How a nanobody holds on to a DinB superfamily protein, one mutation at a time

The target is a bacterial DinB superfamily protein, and the binder is a nanobody.

Target sequence: MPRPKTKTELLSQSTENLDKLNGLINSLSLEEQLRDFETPTMNRNIRDVLAHLHHWHLMFLGWYTEGMDGGRPAIPAKGYNWRTLPDLNREIWKKYQDHSLESIRKAFSNSHAEVTNLVQHHSQEELFERKRYAWTGNNAMAAYIIGVLSSHYVWALKLIKKGKKQKKGGN
Starting nanobody, the first template: QVQLQESGGGLVQAGGSLRLSCAASGSTSSIYWMGWYRQAPGKQRELVAVILHQYTYYADSVKGRFTISRDNAKNTVYLQMDSLRPEDTAVYYCNARKGPSFTDTYWGQGTQVTVSS

Predicted structure:
């Protein structure tokens, strides 16, 4: 799927990928939704994958809120940089280990709606012009949004599909 | 045009609580960002809390003590302030922003909060 270049593409691709993600999950029995993948990475099951997506929504919303107020948010997070991203993602993974799949699905749905509502309140120029805001540096705001919505959901779809391919030996 | 009316300020002893309210009137249908700022004498106005649709953000100095909420049916935002300290003494201002542009920013007149030791 090509990277969105317009507000309309960003919203439509994010909705499409969300629908594919939910459709995949809903096609499984509850027992299958809960089961760990047979050869997992750190994100061992659907709950872990959705919690990861959800937390990245919250991180973006934090950057946005602080940055649009004129602050300088620590991106990706306080105490981390892009080189230490694996350590950050492990801390994110730890935060959600006591959460049920049901609660994470609700939280993820709510944070998806929050980010897409934010997109709807901005013009295409505000989203896609690079260097428009101090807190985004050399990037457009849309670069961060793509990274937590549409593009990130493709990763989640692939991970879940791979994790489920190994059961029962189809084909 | 948006008008913001704060209420609920006052004098309270340290450790006490106050609840601020901010009612928005006028052209309120596209208000996205609502927030509370404060300004102590001789200091710059600083962010206290923001609410977007449902997402909330807090300054580190108030996290865990203050809670922002909104009632969209009443176009009202609230700030519940618990475990108040003398350093919370300030004029508290309601803020609303329409769309993403800072040019559509609205402020209330402010309400005084005074926390005695």
């Amino acid at each position: 799927m090509p990277r969105p270049k317009t507000k309309t593409e960003l919203l439509s691709q994010s909705t499409e990928n969300l629908d594919k993600l939910n459709g995949l999950i809903n096609s499984l029995s509850l027992e299958e939704q809960l089961r760990d993948f047979e050869t997992p990475t750190m994100n061992r099951n659907i709950r872990d994958v959705l919690a990861h997506l959800h937390h990245w929504h919250l991180m973006f919303l934090g950057w946005y809120t602080e940055g649009m107020d004129g602050g300088r948010p620590a991106i990706p997070a306080k105490g981390y940089n892009w080189r230490t991203l694996p350590d950050l993602n492990r801390e994110i993974w730890k935060k959600y280990q006591d959460h049920s799949l049901e609660s994470i699905r609700k939280a993820f749905s709510n944070s998806h709606a929050e980010v897409t509502n934010l997109v709807q309140h901005h013009s295409q120029e505000e989203l896609f012009e690079r260097k428009r805001y101090a807190w985004t540096g050399n990037n457009a705001m849309a670069a961060y949004i793509i990274g937590v919505l549409s593009s990130h959901y493709v990763w989640a779809l692939k991970l879940i599909k791979k994790g489920k391919k190994q059961k029962k030996g189809g084909n | 045009q948006v008008q913001l009316q704060e209420s609920g300020g006052g004098l309270v002893q340290a450790g006490g609580s106050l609840r601020l309210s901010c009612a928005a009137s006028g052209s309120t249908s596209s208000i996205y960002w609502m927030g509370w700022y404060r300004q102590a004498p001789g200091k710059q106005r600083e962010l206290v809390a923001v609410i977007l649709h449902q997402y909330t953000y807090y300054a580190d100095s108030v996290k865990g003590r203050f809670t922002i909420s909104r009632d969209n049916a009443k176009n009202t935002v609230y700030l519940q302030m618990d475990s108040l300290r003398p350093e919370d003494t300030a004029v508290y201002y309601c803020n609303a922003r329409k769309g993403p542009s800072f040019t559509d920013t609205y402020w209330g007149q402010g309400t005084q909060v005074t926390v005695s030791s």

Every structure and every binding outcome below is computed; nothing here has been measured.

1. Start with Y32L/L52D/Y55E, which changes CDR1 once and CDR2 twice. In the template, Y32 packs on the target's Y64, L118 and H121, and L52 packs on its Y64. Y55 lies against the target's L58, L61 and E114, its side chain hydrogen-bonds to the backbone of G62, and its own backbone hydrogen-bonds to E114. Which direction does predicted binding move with all three mutations? Downward, and by a wide margin, so the template is unchanged. The model finds no trustworthy placement for the variant, so there are no new contacts to read. A likely reason is that two new acids arrive where the binder had greasy or aromatic side chains, one of them beside the target's own acid E114, but the three mutations can't be separated here.

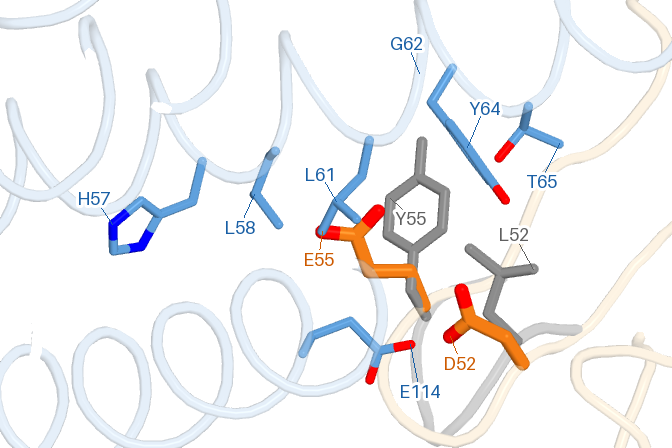
Y55E and L52D, with the old side chains in gray, the new ones in orange and target residues including L58, L61, Y64 and E114 in blue; the variant is laid onto the earlier design's pose. Throughout, dashed lines are the polar contacts of just the one model drawn; only those that persist from model to model count as bonds in the text.

2. Now take Y32W/H53K/S101K, again on the starting design. Y32 has the contacts just described. H53, in CDR2, packs on the target's E114 and hydrogen-bonds to it through its backbone, while S101, in CDR3, only grazes E126. Does this variant retain, exceed or fall short of the template's predicted binding? It exceeds it, and becomes the new template. W32 packs on the target's Y64 and H121 but no longer on L118. K53 keeps what H53 had and adds packing on N117, K101 touches nothing steadily, and the unchanged W33 now also packs on Y64. The broader reach of K53 may help, but the three mutations share the credit.

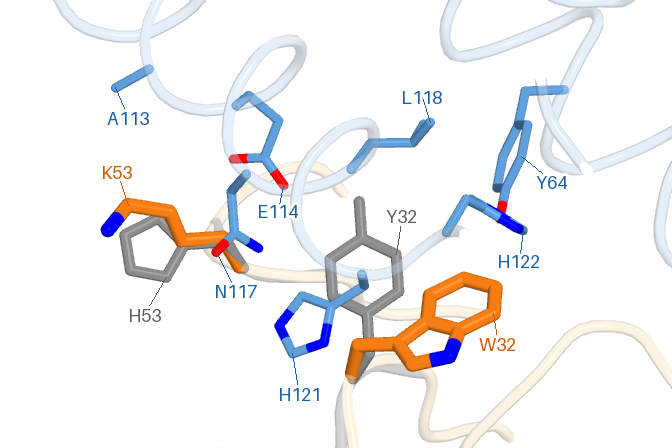
Y32W and H53K, drawn with target residues including Y64, E114, N117, L118 and H121.

3. The next variant is L52M/Y57N, both in CDR2. In the new template, L52 only brushes the target's L61, T65 and E114. Y57 packs on the target's T65 and E66 and hydrogen-bonds to E66. Is it correct to say that this variant outperforms the template in predicted binding? Incorrect; it is expected to bind less well, and the template stays. M52 finds some packing on L118, but N57 merely skims G62 and T65. The likely reason is that asparagine is too small to replace the tyrosine ring, although M52 may also contribute to the loss.

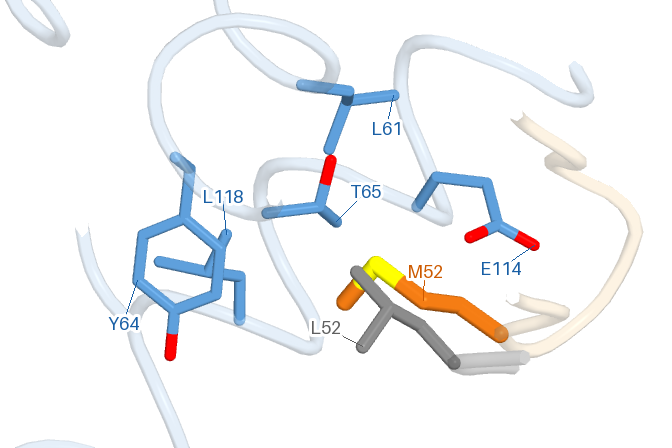
L52M, drawn with the target's L61, Y64, T65, E114 and L118.

4. F102K is a single mutation in CDR3. In the current template, F102 has no lasting contact with the target. Which direction does predicted binding move when this ring becomes a charged chain? Upward, and K102 joins the template. Yet K102 makes no steady contact either, and the packing of K53 on the target's E114 drops away. The contacts don't explain the gain. What the step does show is that an aromatic residue isn't needed here.

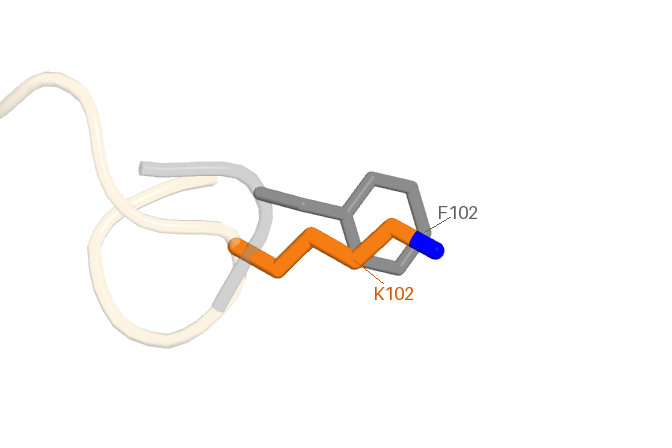
F102K, at a site where no target residue is close enough to be drawn.

5. K53P/Y55F/Y57F changes three CDR2 positions. K53 hydrogen-bonds to the target's E114 through its backbone and packs on N117. Y55 and Y57 hold the contacts already given, and each F simply removes a hydroxyl. Does the variant retain, exceed or fall short of the template's predicted binding? It retains it, roughly, and the template stays. P53 only grazes E114. F55 still packs on the target's L58, L61, G62 and E114, and F57 on its G62, T65 and E66. Elsewhere, some contacts appear and others vanish. The rings probably matter more than their hydroxyls, though a gain at one position could be hiding a loss at another.

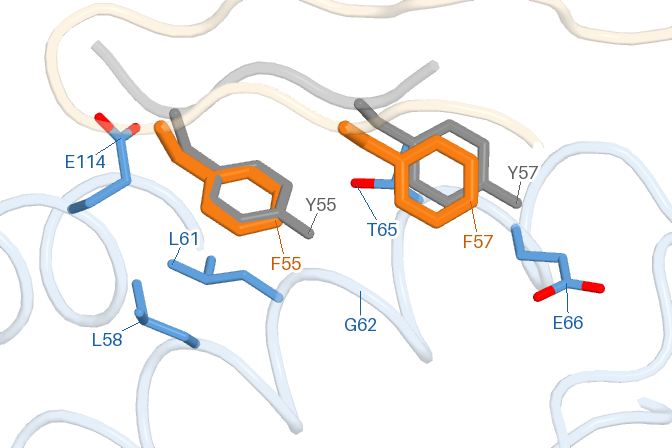
Y55F and Y57F, drawn with the target's L58, L61, G62, T65, E66 and E114.

6. S30F puts a large ring in CDR1, where S30 just reaches the target's H121. Is it correct to say that this variant outperforms the template in predicted binding? Incorrect; the two are about level, and the template stays. F30 touches H121 as lightly as the serine did, and the only addition is Y57 packing on G62. The ring probably gains little because it finds no surface to settle on.

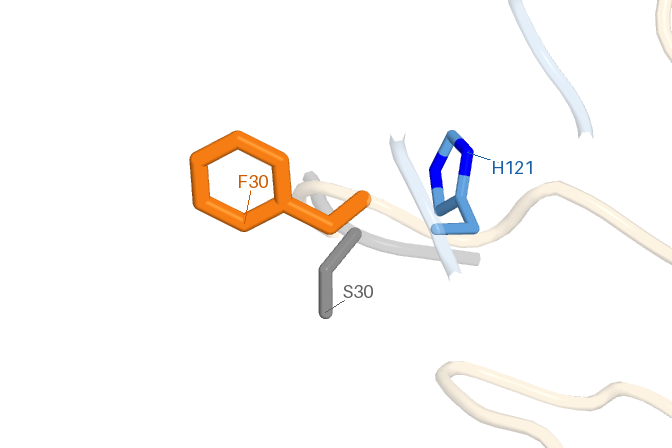
S30F, drawn with the target's H121.

7. Y55E now comes alone. Y55 still packs on the target's L58, L61 and E114, with its side chain bonded to the backbone of G62 and its backbone to E114. Which direction does predicted binding move with this one mutation? Downward, steeply, so the template stays. The model again has no pose it can trust. Since nothing else changed, the loss belongs to position 55. Glutamate has no ring to lay against the two leucines, and it would bring a negative charge close to the target's E114.

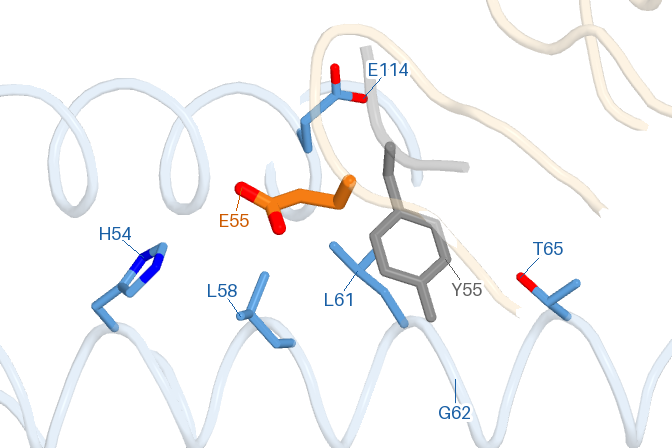
Y55E, drawn with target residues including L58, L61, G62 and E114.

8. Y55T tries a small, uncharged side chain in the same place, giving up the same tyrosine contacts. Does it retain, exceed or fall short of the template's predicted binding? It falls far short, and the template stays. T55 packs on the target's L58 and E114 and hydrogen-bonds to E114, but the packing on L61 and the bond to G62 are gone. Farther off, W33 and R97 lose their contacts with M68. Charge can't be the whole story at 55, then; threonine is probably just too small to fill the tyrosine's space.

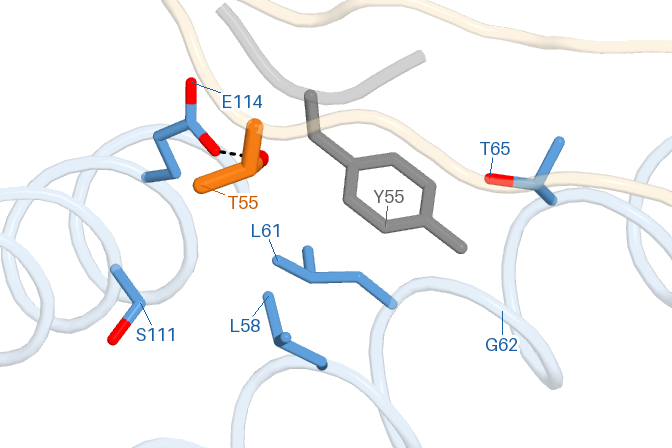
Y55T, drawn with target residues including L58, L61, G62 and E114.

9. S30F/L52I pairs the CDR1 mutation from step 6 with a subtle change in CDR2. S30 just reaches the target's H121, and L52 skims its L61, T65 and E114. Is it correct to say that the pair outperforms the template in predicted binding? Incorrect; it underperforms, and the template stays. F30 behaves as before, I52 no longer reaches L61, and K53 loses its backbone hydrogen bond to E114. Because S30F alone left this same template level, L52I is the likelier cause, perhaps because its branched shape fits less well.

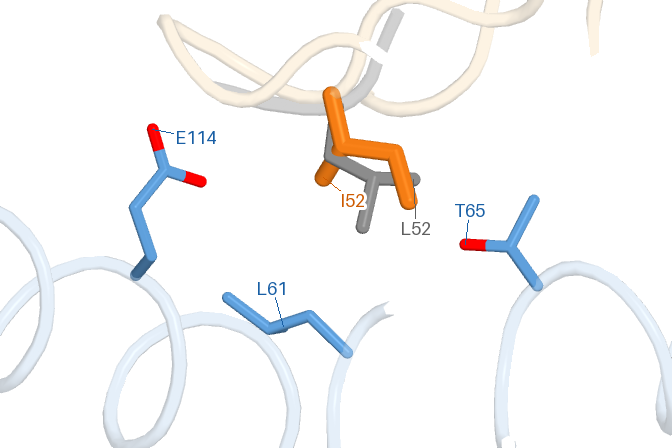
L52I, drawn with the target's L61, T65 and E114.

10. L52P/Y57R/K98Y touches CDR2 twice and CDR3 once. L52 skims the target's L61, T65 and E114, Y57 packs on T65 and E66 and hydrogen-bonds to E66, and K98 just meets H121. Which direction does predicted binding move? Downward, heavily, and the template stays. No reliable pose emerges, so the new contacts are unknown. Proline stiffens a backbone, which may disturb CDR2, but nothing here separates its effect from those of the other two mutations.

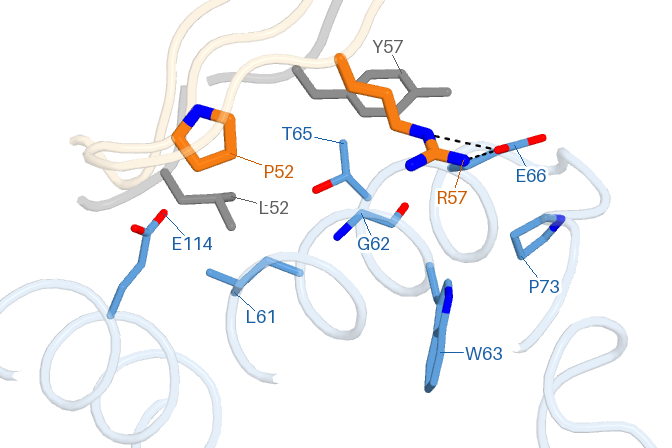
Y57R and L52P, drawn with target residues including L61, T65, E66 and E114.

11. S30T/K53V makes one modest change in CDR1 and removes a charge from CDR2. S30 grazes the target's H121; K53 packs on N117 and bonds to E114 through its backbone. Does the pair retain, exceed or fall short of the template's predicted binding? It retains it, near enough, and the template stays. T30 still grazes H121, while V53 keeps the backbone bond and packs on both E114 and N117. A backbone bond doesn't need a particular side chain, which probably explains why losing the charge costs so little.

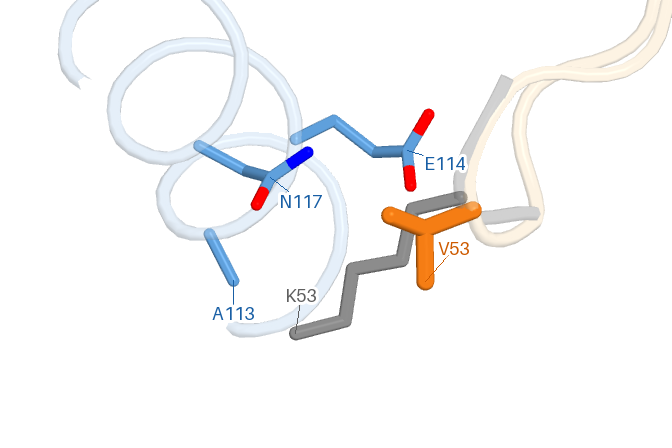
K53V, drawn with the target's A113, E114 and N117.

12. W32Y/T103E returns CDR1 position 32 to tyrosine and adds an acid in CDR3. In the template, W32 packs only on the target's H121, and T103 has no steady contact. Is it correct to say that this variant outperforms the template in predicted binding? Correct; it does, and it becomes the new template. Y32 packs on the target's Y64, L118 and H121 and hydrogen-bonds to Y64, while L52 now packs on L118. E103 still touches nothing steadily. The tyrosine hydroxyl allows a bond that W32 didn't make, which may help, but T103E could share the credit.

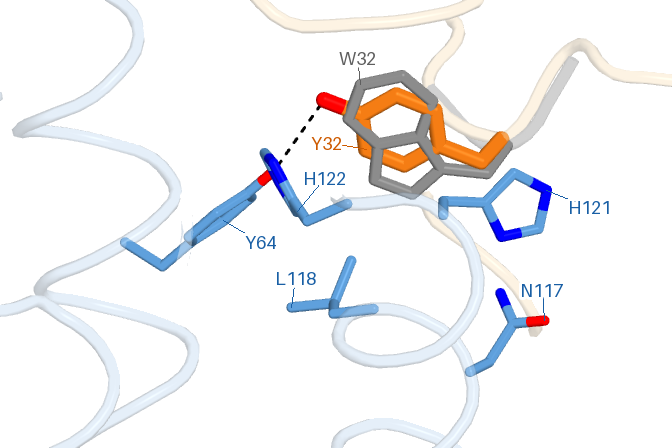
W32Y, drawn with target residues including Y64, L118 and H121.

13. Y55D/R97Y changes CDR2 and CDR3 together. Y55 has its usual contacts with the target's L58, L61, G62 and E114. R97 forms a salt bridge with the target's D69, and its side chain hydrogen-bonds to the backbone of M68. Which direction does predicted binding move? Sharply downward, and the template stays. The model can't place the variant with confidence. Tyrosine has no positive charge to pair with D69, so R97Y may well add to the harm of losing the ring at 55, but the two aren't tested apart.

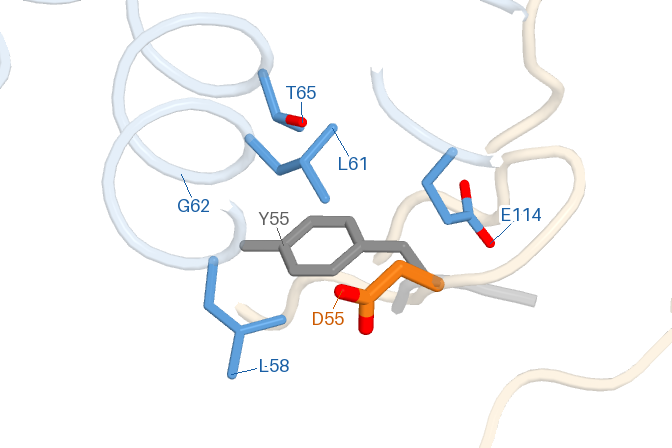
Y55D, laid onto the earlier design's pose, with the target's L58, L61, G62, T65 and E114.

14. Y55N stands alone, with a small polar side chain replacing the tyrosine and its contacts. Does it retain, exceed or fall short of the template's predicted binding? It falls far short, and the template stays. N55 packs on the target's L61 and E114 and keeps the backbone bond to E114, but it loses L58 and the bond to G62. Y32 and L52 also stop packing on L118. As with threonine, the side chain is probably too small, and the surviving backbone bond isn't enough to make up for it.

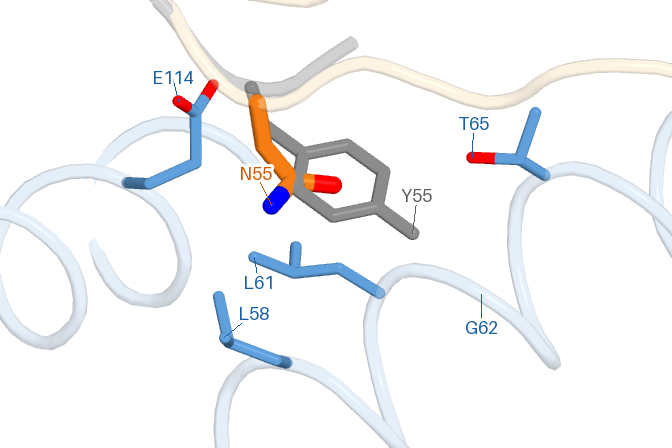
Y55N, drawn with the target's L58, L61, G62, T65 and E114.

15. Y57F/P100K joins a lost hydroxyl in CDR2 to a new positive charge in CDR3. Y57 packs on the target's T65 and E66 and bonds to E66; P100 packs on H122 and E126. Is it correct to say that the pair outperforms the template in predicted binding? Incorrect; it falls well behind, and the template stays. F57 keeps only T65, and K100 does no more than graze H121, S123 and E126. F57 sat in a variant that held level in step 5, so the lost proline packing is the likelier problem, though this isn't proven.

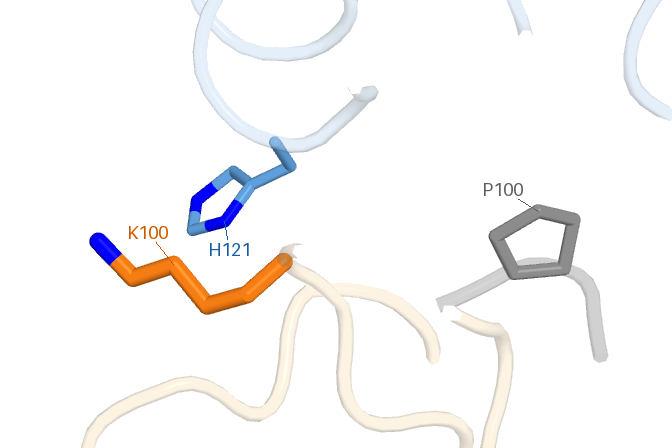
P100K, with the old binder laid onto the new pose and the target's H121 drawn.

16. Y32R/Y55N repeats the asparagine and adds a charge in CDR1. Y32 packs on the target's Y64, L118 and H121 and bonds to Y64; Y55 has its familiar contacts. Which direction does predicted binding move? Down, by a large amount, and the template stays. No dependable pose results. Y55N alone is enough to account for a loss this large, so the step says little about arginine at 32.

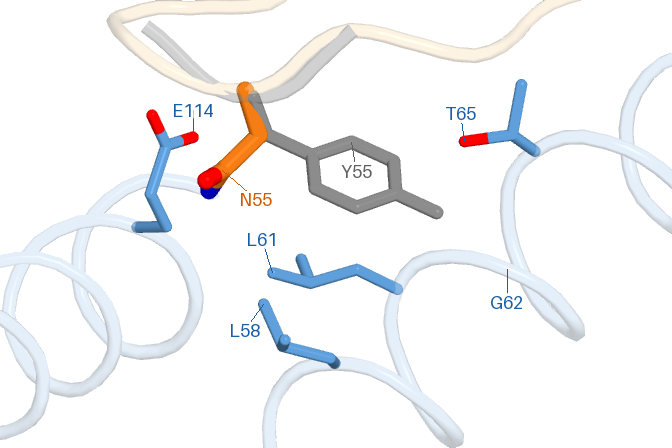
Y55N, laid onto the earlier design's pose, with the target's L58, L61, G62, T65 and E114.

17. L52S/K53V/P100R spans CDR2 and CDR3. L52 packs on the target's L118. K53 packs on A113, E114 and N117, with a backbone bond to E114, and P100 packs on H122 and E126. Does the variant retain, exceed or fall short of the template's predicted binding? It falls far short, and the template stays. Again there is no pose to rely on. V53 was in a level variant in step 11, so suspicion falls on losing the greasy L52, the compact P100, or both.

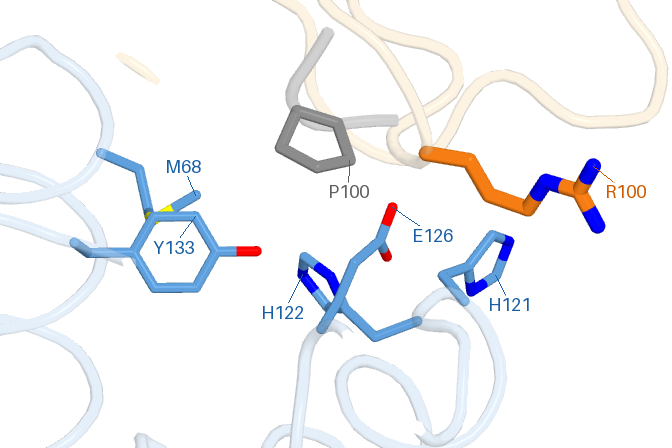
P100R, laid onto the earlier design's pose, with target residues including M68, H122, E126 and Y133.

The best design overall is the template set in step 12. It differs from the starting nanobody by H53K/S101K/F102K/T103E, has its original Y32 back, and is predicted to bind far better than the start.

Final nanobody: QVQLQESGGGLVQAGGSLRLSCAASGSTSSIYWMGWYRQAPGKQRELVAVILKQYTYYADSVKGRFTISRDNAKNTVYLQMDSLRPEDTAVYYCNARKGPKKEDTYWGQGTQVTVSS

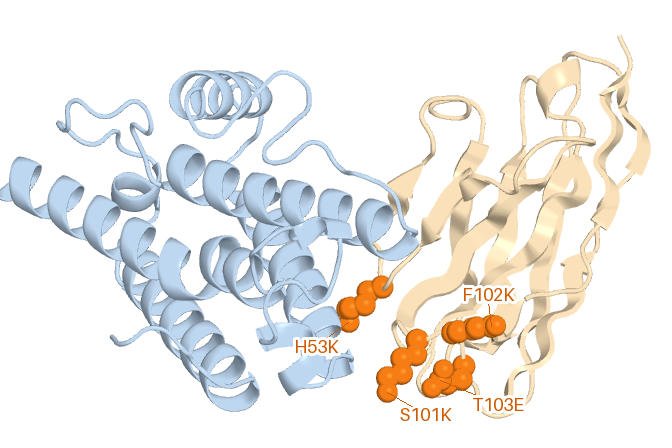
The whole final complex, with the target in pale blue, the binder in pale orange and the side chains that differ from the start shown as orange spheres.

What does this target want from a binder? The predictions favor, above all, an aromatic ring at binder position 55, set against the target's L58 and L61. E, T and N each fail there alone, and D fails in company, while F appears in a variant that holds level. Position 57 also seems to want a ring: F is tolerated once, whereas N and R appear only in losing combinations. At 52, keep leucine. Every replacement tried sits in a weaker variant, with the case against isoleucine the clearest. At 32, tyrosine or tryptophan can serve, and the final design has tyrosine; leucine and arginine were never tested alone.

In CDR3, the predictions favor keeping R97, whose positive charge pairs with the target's D69, and P100, which packs near H122 and E126, though neither was tested by itself. Position 53 is forgiving: lysine is in the best design, but valine and proline appear in variants that hold level. Position 30 matters little. Lysine at 102 helps for reasons the contacts don't show, and the roles of K101 and E103 remain open. The main thing to avoid is a small or acidic side chain at 55; polar replacements at 52 also look risky.